Designing an antibody Fv against a TrmB family transcriptional regulator

The starting design is an antibody Fv whose heavy and light variable domains total 233 residues, and modelling finds no reliable way for it to sit on its target. That target is a TrmB family transcriptional regulator from Eubacteriales, possibly just one domain of it. All structures and binding effects here are computed, not measured in a laboratory.

Target sequence: MKAQFITAEEVQDVLGVSRSKAYQIVQGMNRELKAQGFITISGKCPIAYFRKKFYGLEFDQNDRITPAPCSA

Starting design: VH: DVQLVESGGGLVQPGGSRKLSCSASGFTFSEHEMHWVRQAPEKGLEWVAYISASGSIIYYADTVKGRFTISRDDPKNTLFLQMTSLRSEDTAMYYCVRDSLDDDITYMDFWGQGTTLTVSS VL: DIVMTQATSSVPVTPGESVSISCRSSKSLADDDGSNYLYWFLQRPGQSPQLLIYRVSNRLSGVPDRFSGSGSGTAFTLTISRLEAEDVGVYYCMQSLDDSDTFGAGTKLELK

Here is the predicted structure of the unmutated complex.
């Protein structure tokens, strides 16, 4: 099944940031989406929007994030 | 209406064990991160433990690492704190605390009434 | 764990005055983009703590604008202008930078 949302917990893992930073990132993206008139869900963000904001992340066929190759 | 009700406190001898419970209602418990925070008599607040909504991320204060275990039973809407090797400095009111999912803020938005643990010989 | 220090344990106050409460951390609370993870709580007598200010200077909805927060790095201040009688209680700063939270020891505001 294709992932539709990324949680703050997953953002913490993918980006290697602290818990507080992960929530700040999700909150920031959801604030931007609300300003554009979208409905948001607390604690998670549409994965397509997350993908748009974080350059260089790789996703598999199910939109799961994979580690980016080092030293491009 | 949100409710958090702690139980399981009381008098325990040093070196003993005790398991605290917190019964949650009025919100979707499984979606919230949870904390235990304690307050010794006439003293300040001390954060004790954190558990993520999935239960896969857990953090402890240095003062309790290795002695306390936080856990959750989402089908029963219950948070737990298993305490072992209790010391007199663990004497406190223990609060069950909900973290907010408000879309722009993470914070300790709801606190239970507390349950008192007294560690004394 | 990061040590949070509130050097003043008690401040006698009079309604209508302005008062400031200081908080220092043993380590910078700033991340790479300049956000500081510092929070202020009020515990009124006989009540559970309540959050007033998140990330240094942001008031929760419903918190009067006489409460303001400032600071960065390792030094932070909560200022209450035109203090009201219901503002008495114990004020705690808390950090949530890394994987643990820590509170300061608290600063009690009490009427003269």
């Amino acid at each position: 099944m294709k992932a539709q949302f990324i949680t703050a917990e997953e953002v913490q893992d993918v980006l290697g940031v602290s818990r507080s930073k992960a929530y700040q990132i999700v909150q920031g993206m959801n604030r931007e989406l609300k300003a554009q008139g979208f409905i948001t869900i607390s604690g998670k963000c549409p994965i397509a929007y997350f993908r748009k904001k974080f350059y260089g992340l790789e996703f598999d066929q199910n939109d799961r994030i994979t580690p980016a190759p080092c030293s491009a | 209406d949100v409710q958090l009700v702690e139980s399981g406190g009381g008098l325990v001898q040093p070196g003993g064990s005790r398991k605290l419970s917190c019964s949650a209602s009025g919100f979707t418990f499984s979606e919230h991160e949870m904390h235990w925070v304690r307050q010794a008599p006439e003293k300040g607040l001390e954060w004790v433990a954190y558990i993520s909504a999935s239960g896969s991320i857990i953090y402890y204060a240095d003062t309790v690492k290795g002695r306390f275990t936080i856990s959750r039973d989402d089908p029963k809407n219950t948070l737990f704190l298993q305490m072992t090797s209790l010391r007199s400095e663990d004497t406190a009111m223990y609060y069950c605390v909900r973290d907010s999912l408000d879309d722009d803020i993470t914070y300790m938005d709801f606190w239970g009434q507390g349950t008192t643990l007294t560690v004394s010989s | 764990d990061i040590v949070m220090t509130q050097a003043t344990s008690s401040v006698p106050v009079t309604p209508g005055e302005s008062v400031s409460i200081s908080c220092r951390s043993s380590k910078s609370l700033a991340d790479d983009d300049g956000s500081n993870y510092l929070y202020w709580f009020l515990q009124r007598p006989g009540q559970s703590p309540q959050l007033l200010i998140y990330r240094v200077s942001n008031r929760l909805s419903g918190v009067p604008d006489r409460f303001s927060g400032s600071g960065s790095g390792t030094a932070f201040t909560l200022t209450i202008s035109r203090l009201e009688a219901e503002d008495v209680g114990v004020y705690y700063c808390m950090q949530s930078l890394d994987d643990s939270d820590t509170f300061g020891a608290g600063t009690k505001l009490e009427l003269k």

Binder residues are marked heavy or light, and numbering runs sequentially along each chain rather than following an antibody scheme. Each design is compared with its parent, the best design so far.

1. Do heavy S56->A and I57->V give the target a stronger partner than the starting design? Prediction: No, a weaker one. These CDR-H2 mutations remove a hydroxyl and trim a hydrophobic side chain. Neither version has a dependable placement on the target, so contacts cannot explain the decline.

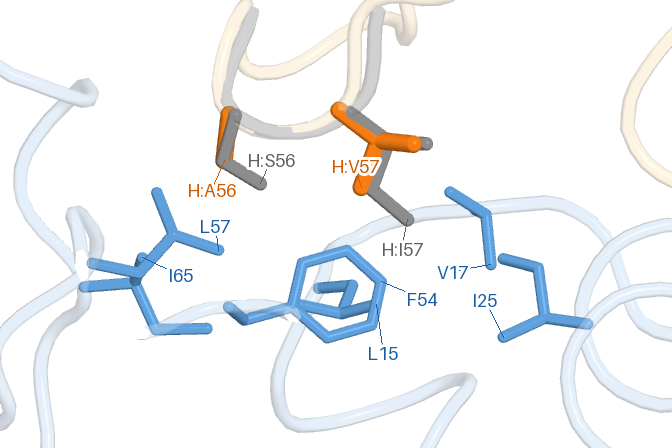
Heavy I57->V and S56->A near target L15, V17, I25 and F54, with the old binder laid onto the new pose, old side chains in gray, new ones in orange and target residues in blue. Throughout, dashed lines are the polar contacts of just the one model drawn; the text counts only contacts that most of the models share.

2. How is the thermodynamic favourability of binding affected by heavy E33->D, H35->Q, Y50->D and D104->H? Prediction: It goes down. All three heavy CDRs change, with an acid shortened, two rings replaced and another acid exchanged for histidine. The binding position remains uncertain, leaving the cause open, and the starting design stays the parent.

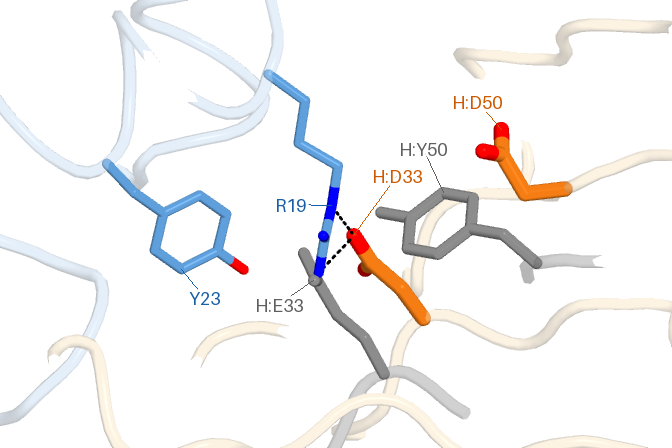
Heavy E33->D and Y50->D with target R19 and Y23.

3. What would you expect if light S96->D were applied to the binder? Prediction: Expect stronger binding, probably. Where the parent has no settled placement, this design does, and light D96 in CDR-L3 forms a salt bridge with target R19 and a backbone hydrogen bond to target S20. Pairing a carboxylate with the positive arginine plausibly anchors the loop. The mutation is carried forward.

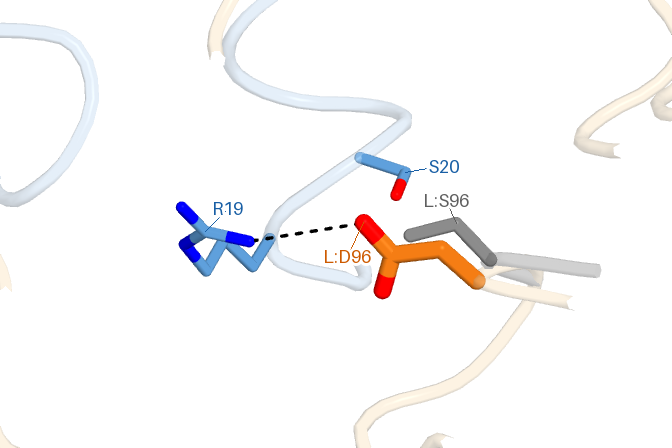
Light S96->D with target R19 and S20.

4. Does the target gain a stronger partner from heavy E33->D, D99->E and D102->E with light D33->S? Prediction: No, a weaker one. In the parent, heavy E33 and D99 both form salt bridges with target R19, and heavy E33 also hydrogen-bonds to target Y23. The other two positions only graze the target. The variant cannot be placed reliably, which may mean that the acids around target R19 need a particular length as well as charge.

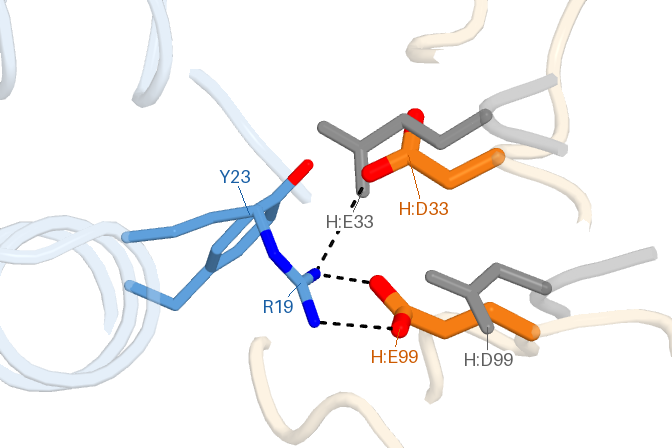
Heavy E33->D and D99->E beside target R19 and Y23.

5. What happens to the favourability of binding with heavy Y59->F and L101->I plus light D33->V and D99->E? Prediction: It falls sharply. In the parent, heavy Y59 hydrogen-bonds to target Q12, heavy L101 rests against target Y23, S42 and G43, and light D99 hydrogen-bonds to the backbone of target R19. Although three of the swaps look conservative, no convincing complex remains, and no single mutation can be blamed.

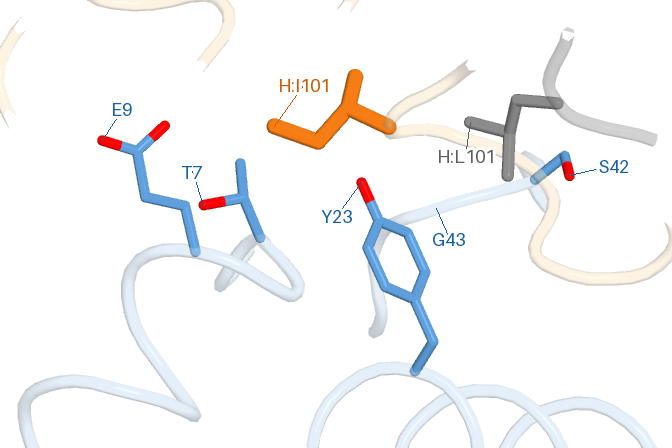
Heavy L101->I near target Y23, S42 and G43, with the variant laid onto the parent's pose.

6. What would you expect from heavy D102->E and T106->V together with light D33->S and S100->L? Prediction: Probably stronger binding. Heavy V106 gives up threonine's hydrogen bond to target R19 but stays against target Y23, whose ring suits a nonpolar neighbour. Light S33 turns a glancing contact into a hydrogen bond with target Q24. Heavy 102 still only brushes target S42, and light 100 makes no lasting contact. Elsewhere, light S35 and Y37 lose hydrogen bonds to target Q24, and heavy D103 loses its salt bridge with target K34, so the source of the gain is unclear. All four mutations are kept. Two also appear in design 4, which points suspicion there toward heavy E33->D or D99->E.

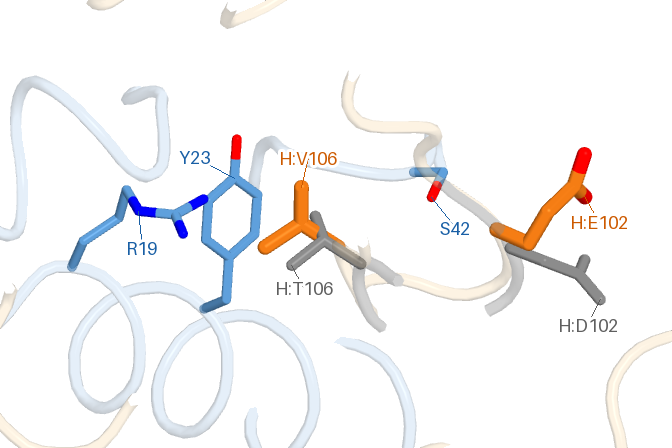
Heavy T106->V and D102->E with target R19, Y23 and S42.

7. Does light D31->Y make a stronger partner than the parent? Prediction: No, a weaker one. This CDR-L1 aspartate forms a salt bridge with target K21, whereas tyrosine merely lies against the lysine. Light D96 also loses a hydrogen bond to target S20. New hydrogen bonds from heavy Y50 and light Y37 apparently fail to compensate.

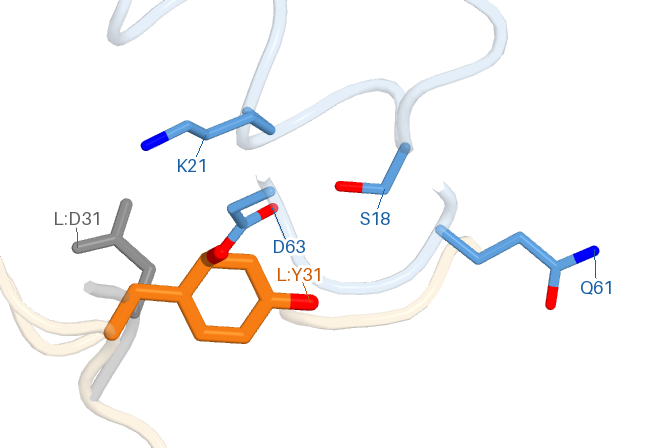
Light D31->Y near target S18 and K21, with the old binder laid onto the new pose.

8. How do heavy H32->S and Y59->N affect the favourability of binding? Prediction: It goes up. Heavy 32, in CDR-H1, has no consistent target contact before or after. Heavy 59, in CDR-H2, loses its hydrogen bond to target Q12, while light D99 gains one to that glutamine. Removing the bulky ring may permit this handover, though neither mutation is tested alone. Both pass into the new parent.

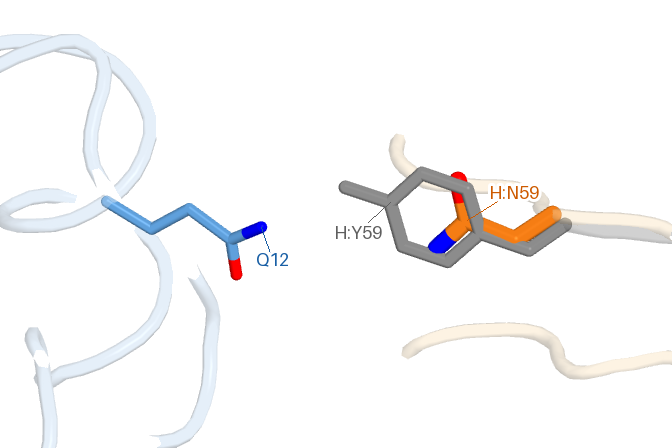
Heavy Y59->N with target Q12.

9. What should follow from heavy H35->R, L101->R and V106->I with light D99->G? Prediction: Much weaker binding is likely. In the parent, heavy H35, heavy V106 and light D99 border target R19, while heavy L101 meets target Y23. The variant has no trustworthy placement. Adding two positive charges and removing an acid near a target arginine may be the trouble.

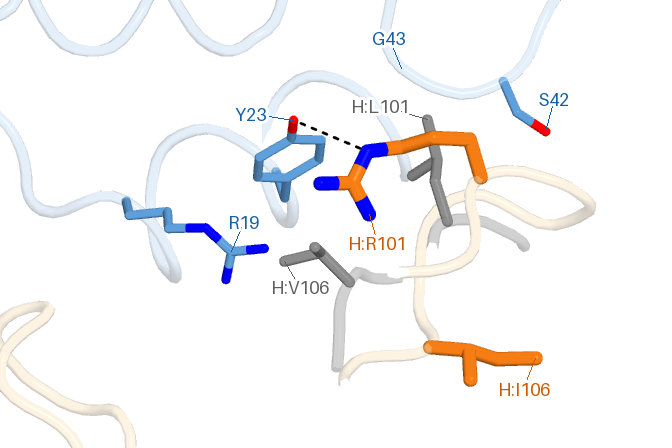
Heavy L101->R and V106->I with target R19, Y23, S42 and G43.

10. Do light V56->A and D101->L offer the target a stronger partner? Prediction: No, a roughly equivalent one. Neither position, in CDR-L2 and CDR-L3 respectively, holds a steady contact with the target in either version, which fits the lack of effect. The parent is retained.

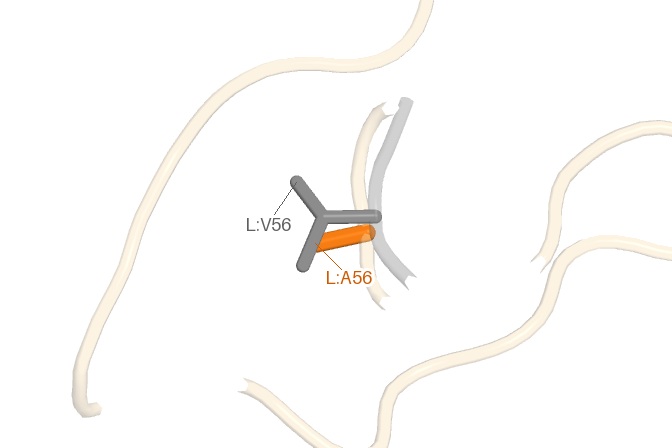
Light V56->A, with no target residue close enough to draw.

11. How does the favourability of binding respond to heavy L101->Y? Prediction: It drops steeply. Leucine in this CDR-H3 position fits against target Y23, S42 and G43. Tyrosine keeps the contact with target Y23 and adds a hydrogen bond to it, but leaves the other two. Heavy D103 also loses its backbone hydrogen bond to target S42, and heavy D104 its contact with target V26. The larger ring seems to unsettle the loop's fit.

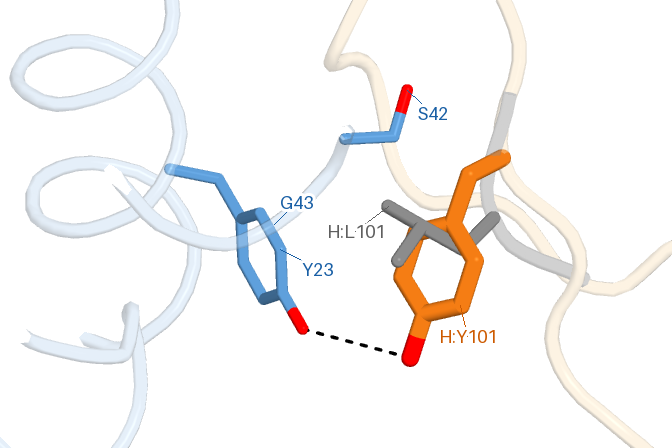
Heavy L101->Y with target Y23, S42 and G43.

12. What would you expect if heavy E33->Y, L101->Y and D104->Y were combined with light Y37->Q? Prediction: Expect far weaker binding, most likely. Heavy 33 loses its salt bridge with target R19. Heavy 104 loses hydrogen bonds to target N30, S42 and G43 and only skims target Q27 and K34. Heavy Y101 retains leucine's contacts this time, and light 37 trades contact with target S20 for a hydrogen bond to target Q24. New interactions, including a salt bridge from light D101 to target R19, appear not to replace what the two heavy-chain acids provide.

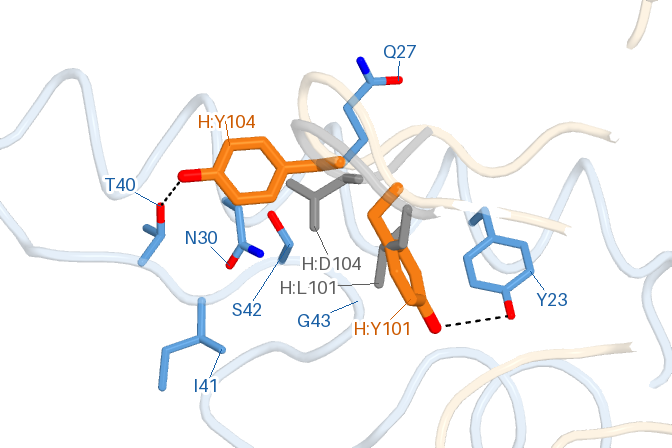
Heavy D104->Y and L101->Y with target Y23, Q27, N30, S42 and G43.

13. Is the binder a stronger partner with light L100->P? Prediction: No, a far weaker one. Neither side chain stays in touch with the target, yet light D99 loses its hydrogen bond to target Q12, and light D32 its salt bridge with target K21. Proline restricts the backbone and lacks an amide hydrogen, so it may act by reshaping CDR-L3.

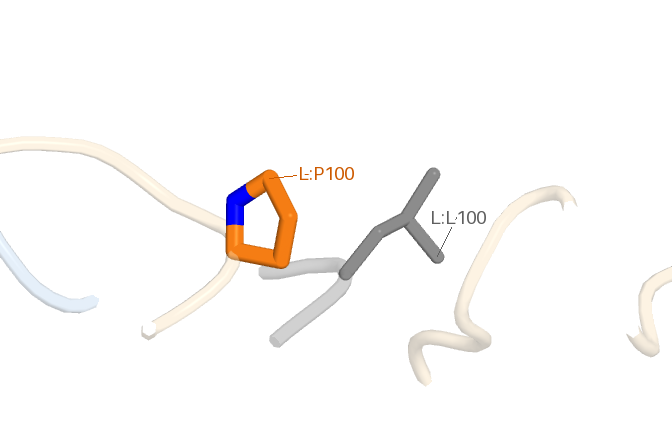
Light L100->P, with no target residue near enough to show.

14. How is the favourability of binding affected by heavy L101->F and light S33->P? Prediction: It goes down. Phenylalanine reduces leucine's packing to a faint touch on target S42, and proline loses serine's marginal contacts with target K21 and Q24. Other CDR-L1 residues gain hydrogen bonds to target Q24 without rescuing the design. The result echoes design 11, though proline may contribute.

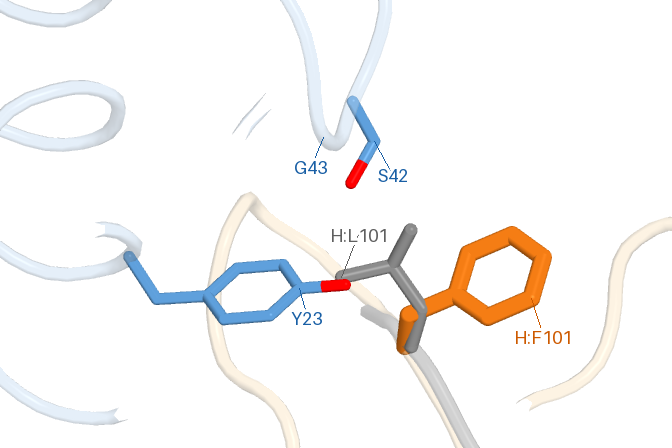
Heavy L101->F with target Y23, S42 and G43.

15. What would you expect of heavy S54->L, I57->S, L101->D and V106->H? Prediction: Much weaker binding, probably. In the parent, heavy S54 hydrogen-bonds to target E9, heavy I57 lies against target E9 and Q12, and heavy L101 and V106 both meet target Y23. The variant finds no clear binding position, plausibly because each mutation switches between polar and nonpolar character at a contact site.

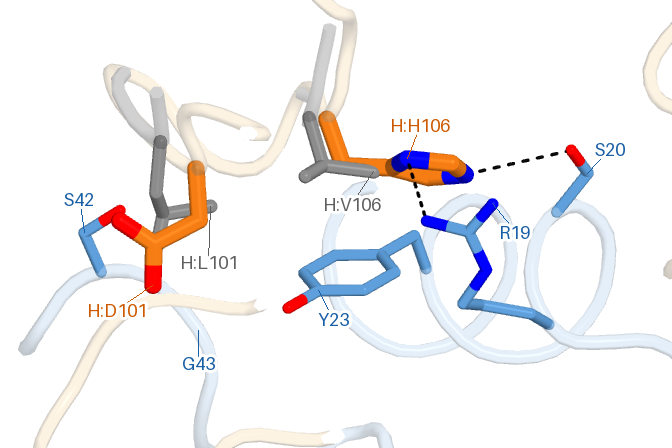
Heavy L101->D and V106->H with target R19, Y23, S42 and G43.

16. Would heavy S54->D with light D98->M give the target a stronger partner? Prediction: No, a much weaker one. The parent's heavy S54 hydrogen-bonds to target E9, while light D98 hardly reaches target S18. Replacing a hydrogen-bond donor with a negative charge beside a glutamate is the likelier cause, but the variant's placement is too uncertain to confirm it.

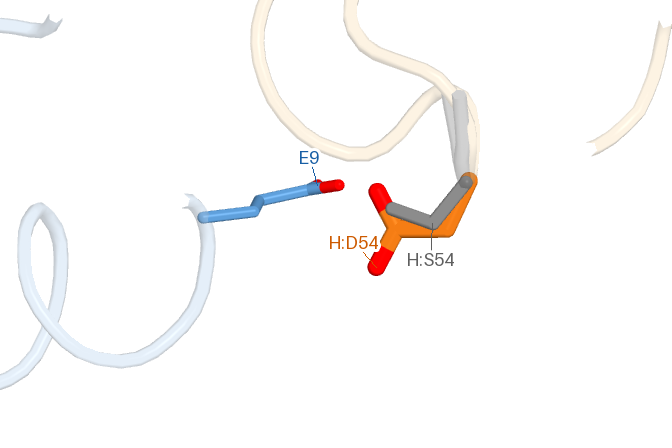
Heavy S54->D beside target E9, with the variant laid onto the parent's pose.

17. What does light D99->Q do to the favourability of binding? Prediction: It goes down greatly. This CDR-L3 aspartate hydrogen-bonds to target Q12 and the backbone of target R19, and nestles against target S18 and R19. Glutamine keeps only the contact with target S18. A short, charged acceptor seems to suit this spot better than a longer, neutral amide.

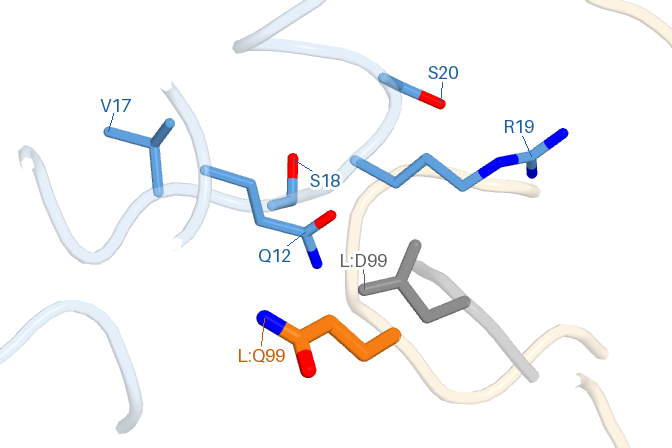
Light D99->Q with target Q12, S18 and R19.

18. What would you expect if heavy S52->T and S56->D were applied? Prediction: Expect far weaker binding, in all likelihood. Both CDR-H2 serines hydrogen-bond to target E9. Threonine preserves its bond, whereas aspartate loses the other and brings a like charge close to the glutamate. Repulsion is the probable explanation, although the mutations are not tested separately.

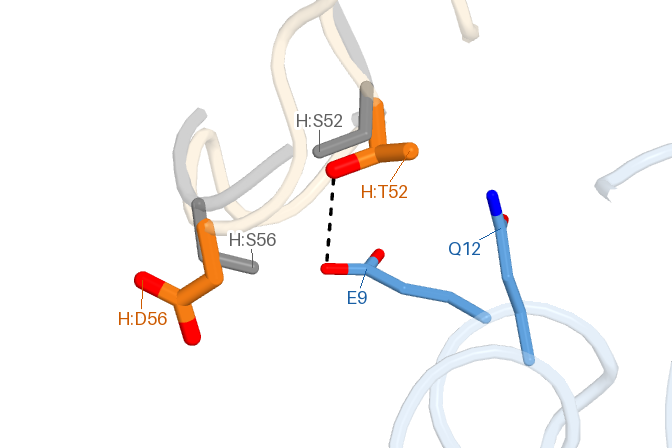
Heavy S52->T and S56->D with target E9 and Q12.

Design 8 is the best overall, with far better predicted binding than the start and moderate confidence in its modelled interface. It carries heavy H32->S, Y59->N, D102->E and T106->V, and light D33->S, S96->D and S100->L.

Final design: VH: DVQLVESGGGLVQPGGSRKLSCSASGFTFSESEMHWVRQAPEKGLEWVAYISASGSIINYADTVKGRFTISRDDPKNTLFLQMTSLRSEDTAMYYCVRDSLEDDIVYMDFWGQGTTLTVSS VL: DIVMTQATSSVPVTPGESVSISCRSSKSLADDSGSNYLYWFLQRPGQSPQLLIYRVSNRLSGVPDRFSGSGSGTAFTLTISRLEAEDVGVYYCMQDLDDLDTFGAGTKLELK

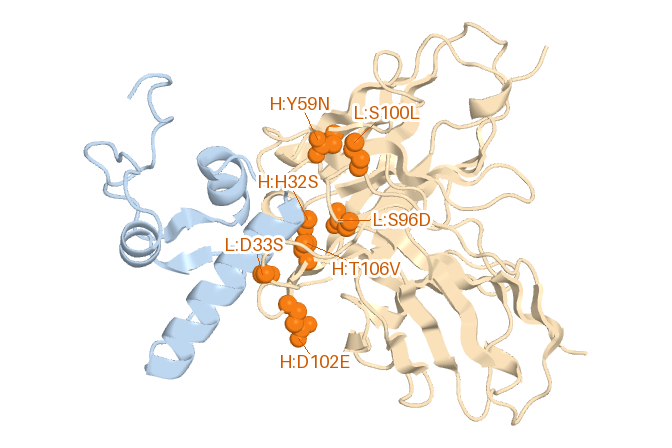
The whole final complex, with the target in pale blue, the binder in pale orange and side chains that differ from the start as orange spheres.

What does this target want from a binder? The predictions favour acids around its basic residues. Heavy E33, heavy D99 and light D96 form salt bridges with target R19, and light D31 and D32 with target K21. Aspartate is also preferred at light 99, where it links target Q12 to the backbone of target R19. Target E9 calls instead for small hydroxyl donors, supplied by heavy S52, S54 and S56, with heavy I57 packed alongside.

Around target Y23, the predictions favour modest aliphatic side chains, leucine at heavy 101 and valine at heavy 106. Heavy D103 and D104 extend that loop's contacts to the target helix around Q27 and N30 and the target loop at S42 and G43.

The predictions argue against acids facing target E9, aromatic rings at heavy 101, proline at light 100 and loss of the aspartates at light 31 or 99. With less certainty, because the mutations come in groups, they also disfavour charged residues at heavy 101, added positive charge near target R19 and changes in the length of the acids that surround it.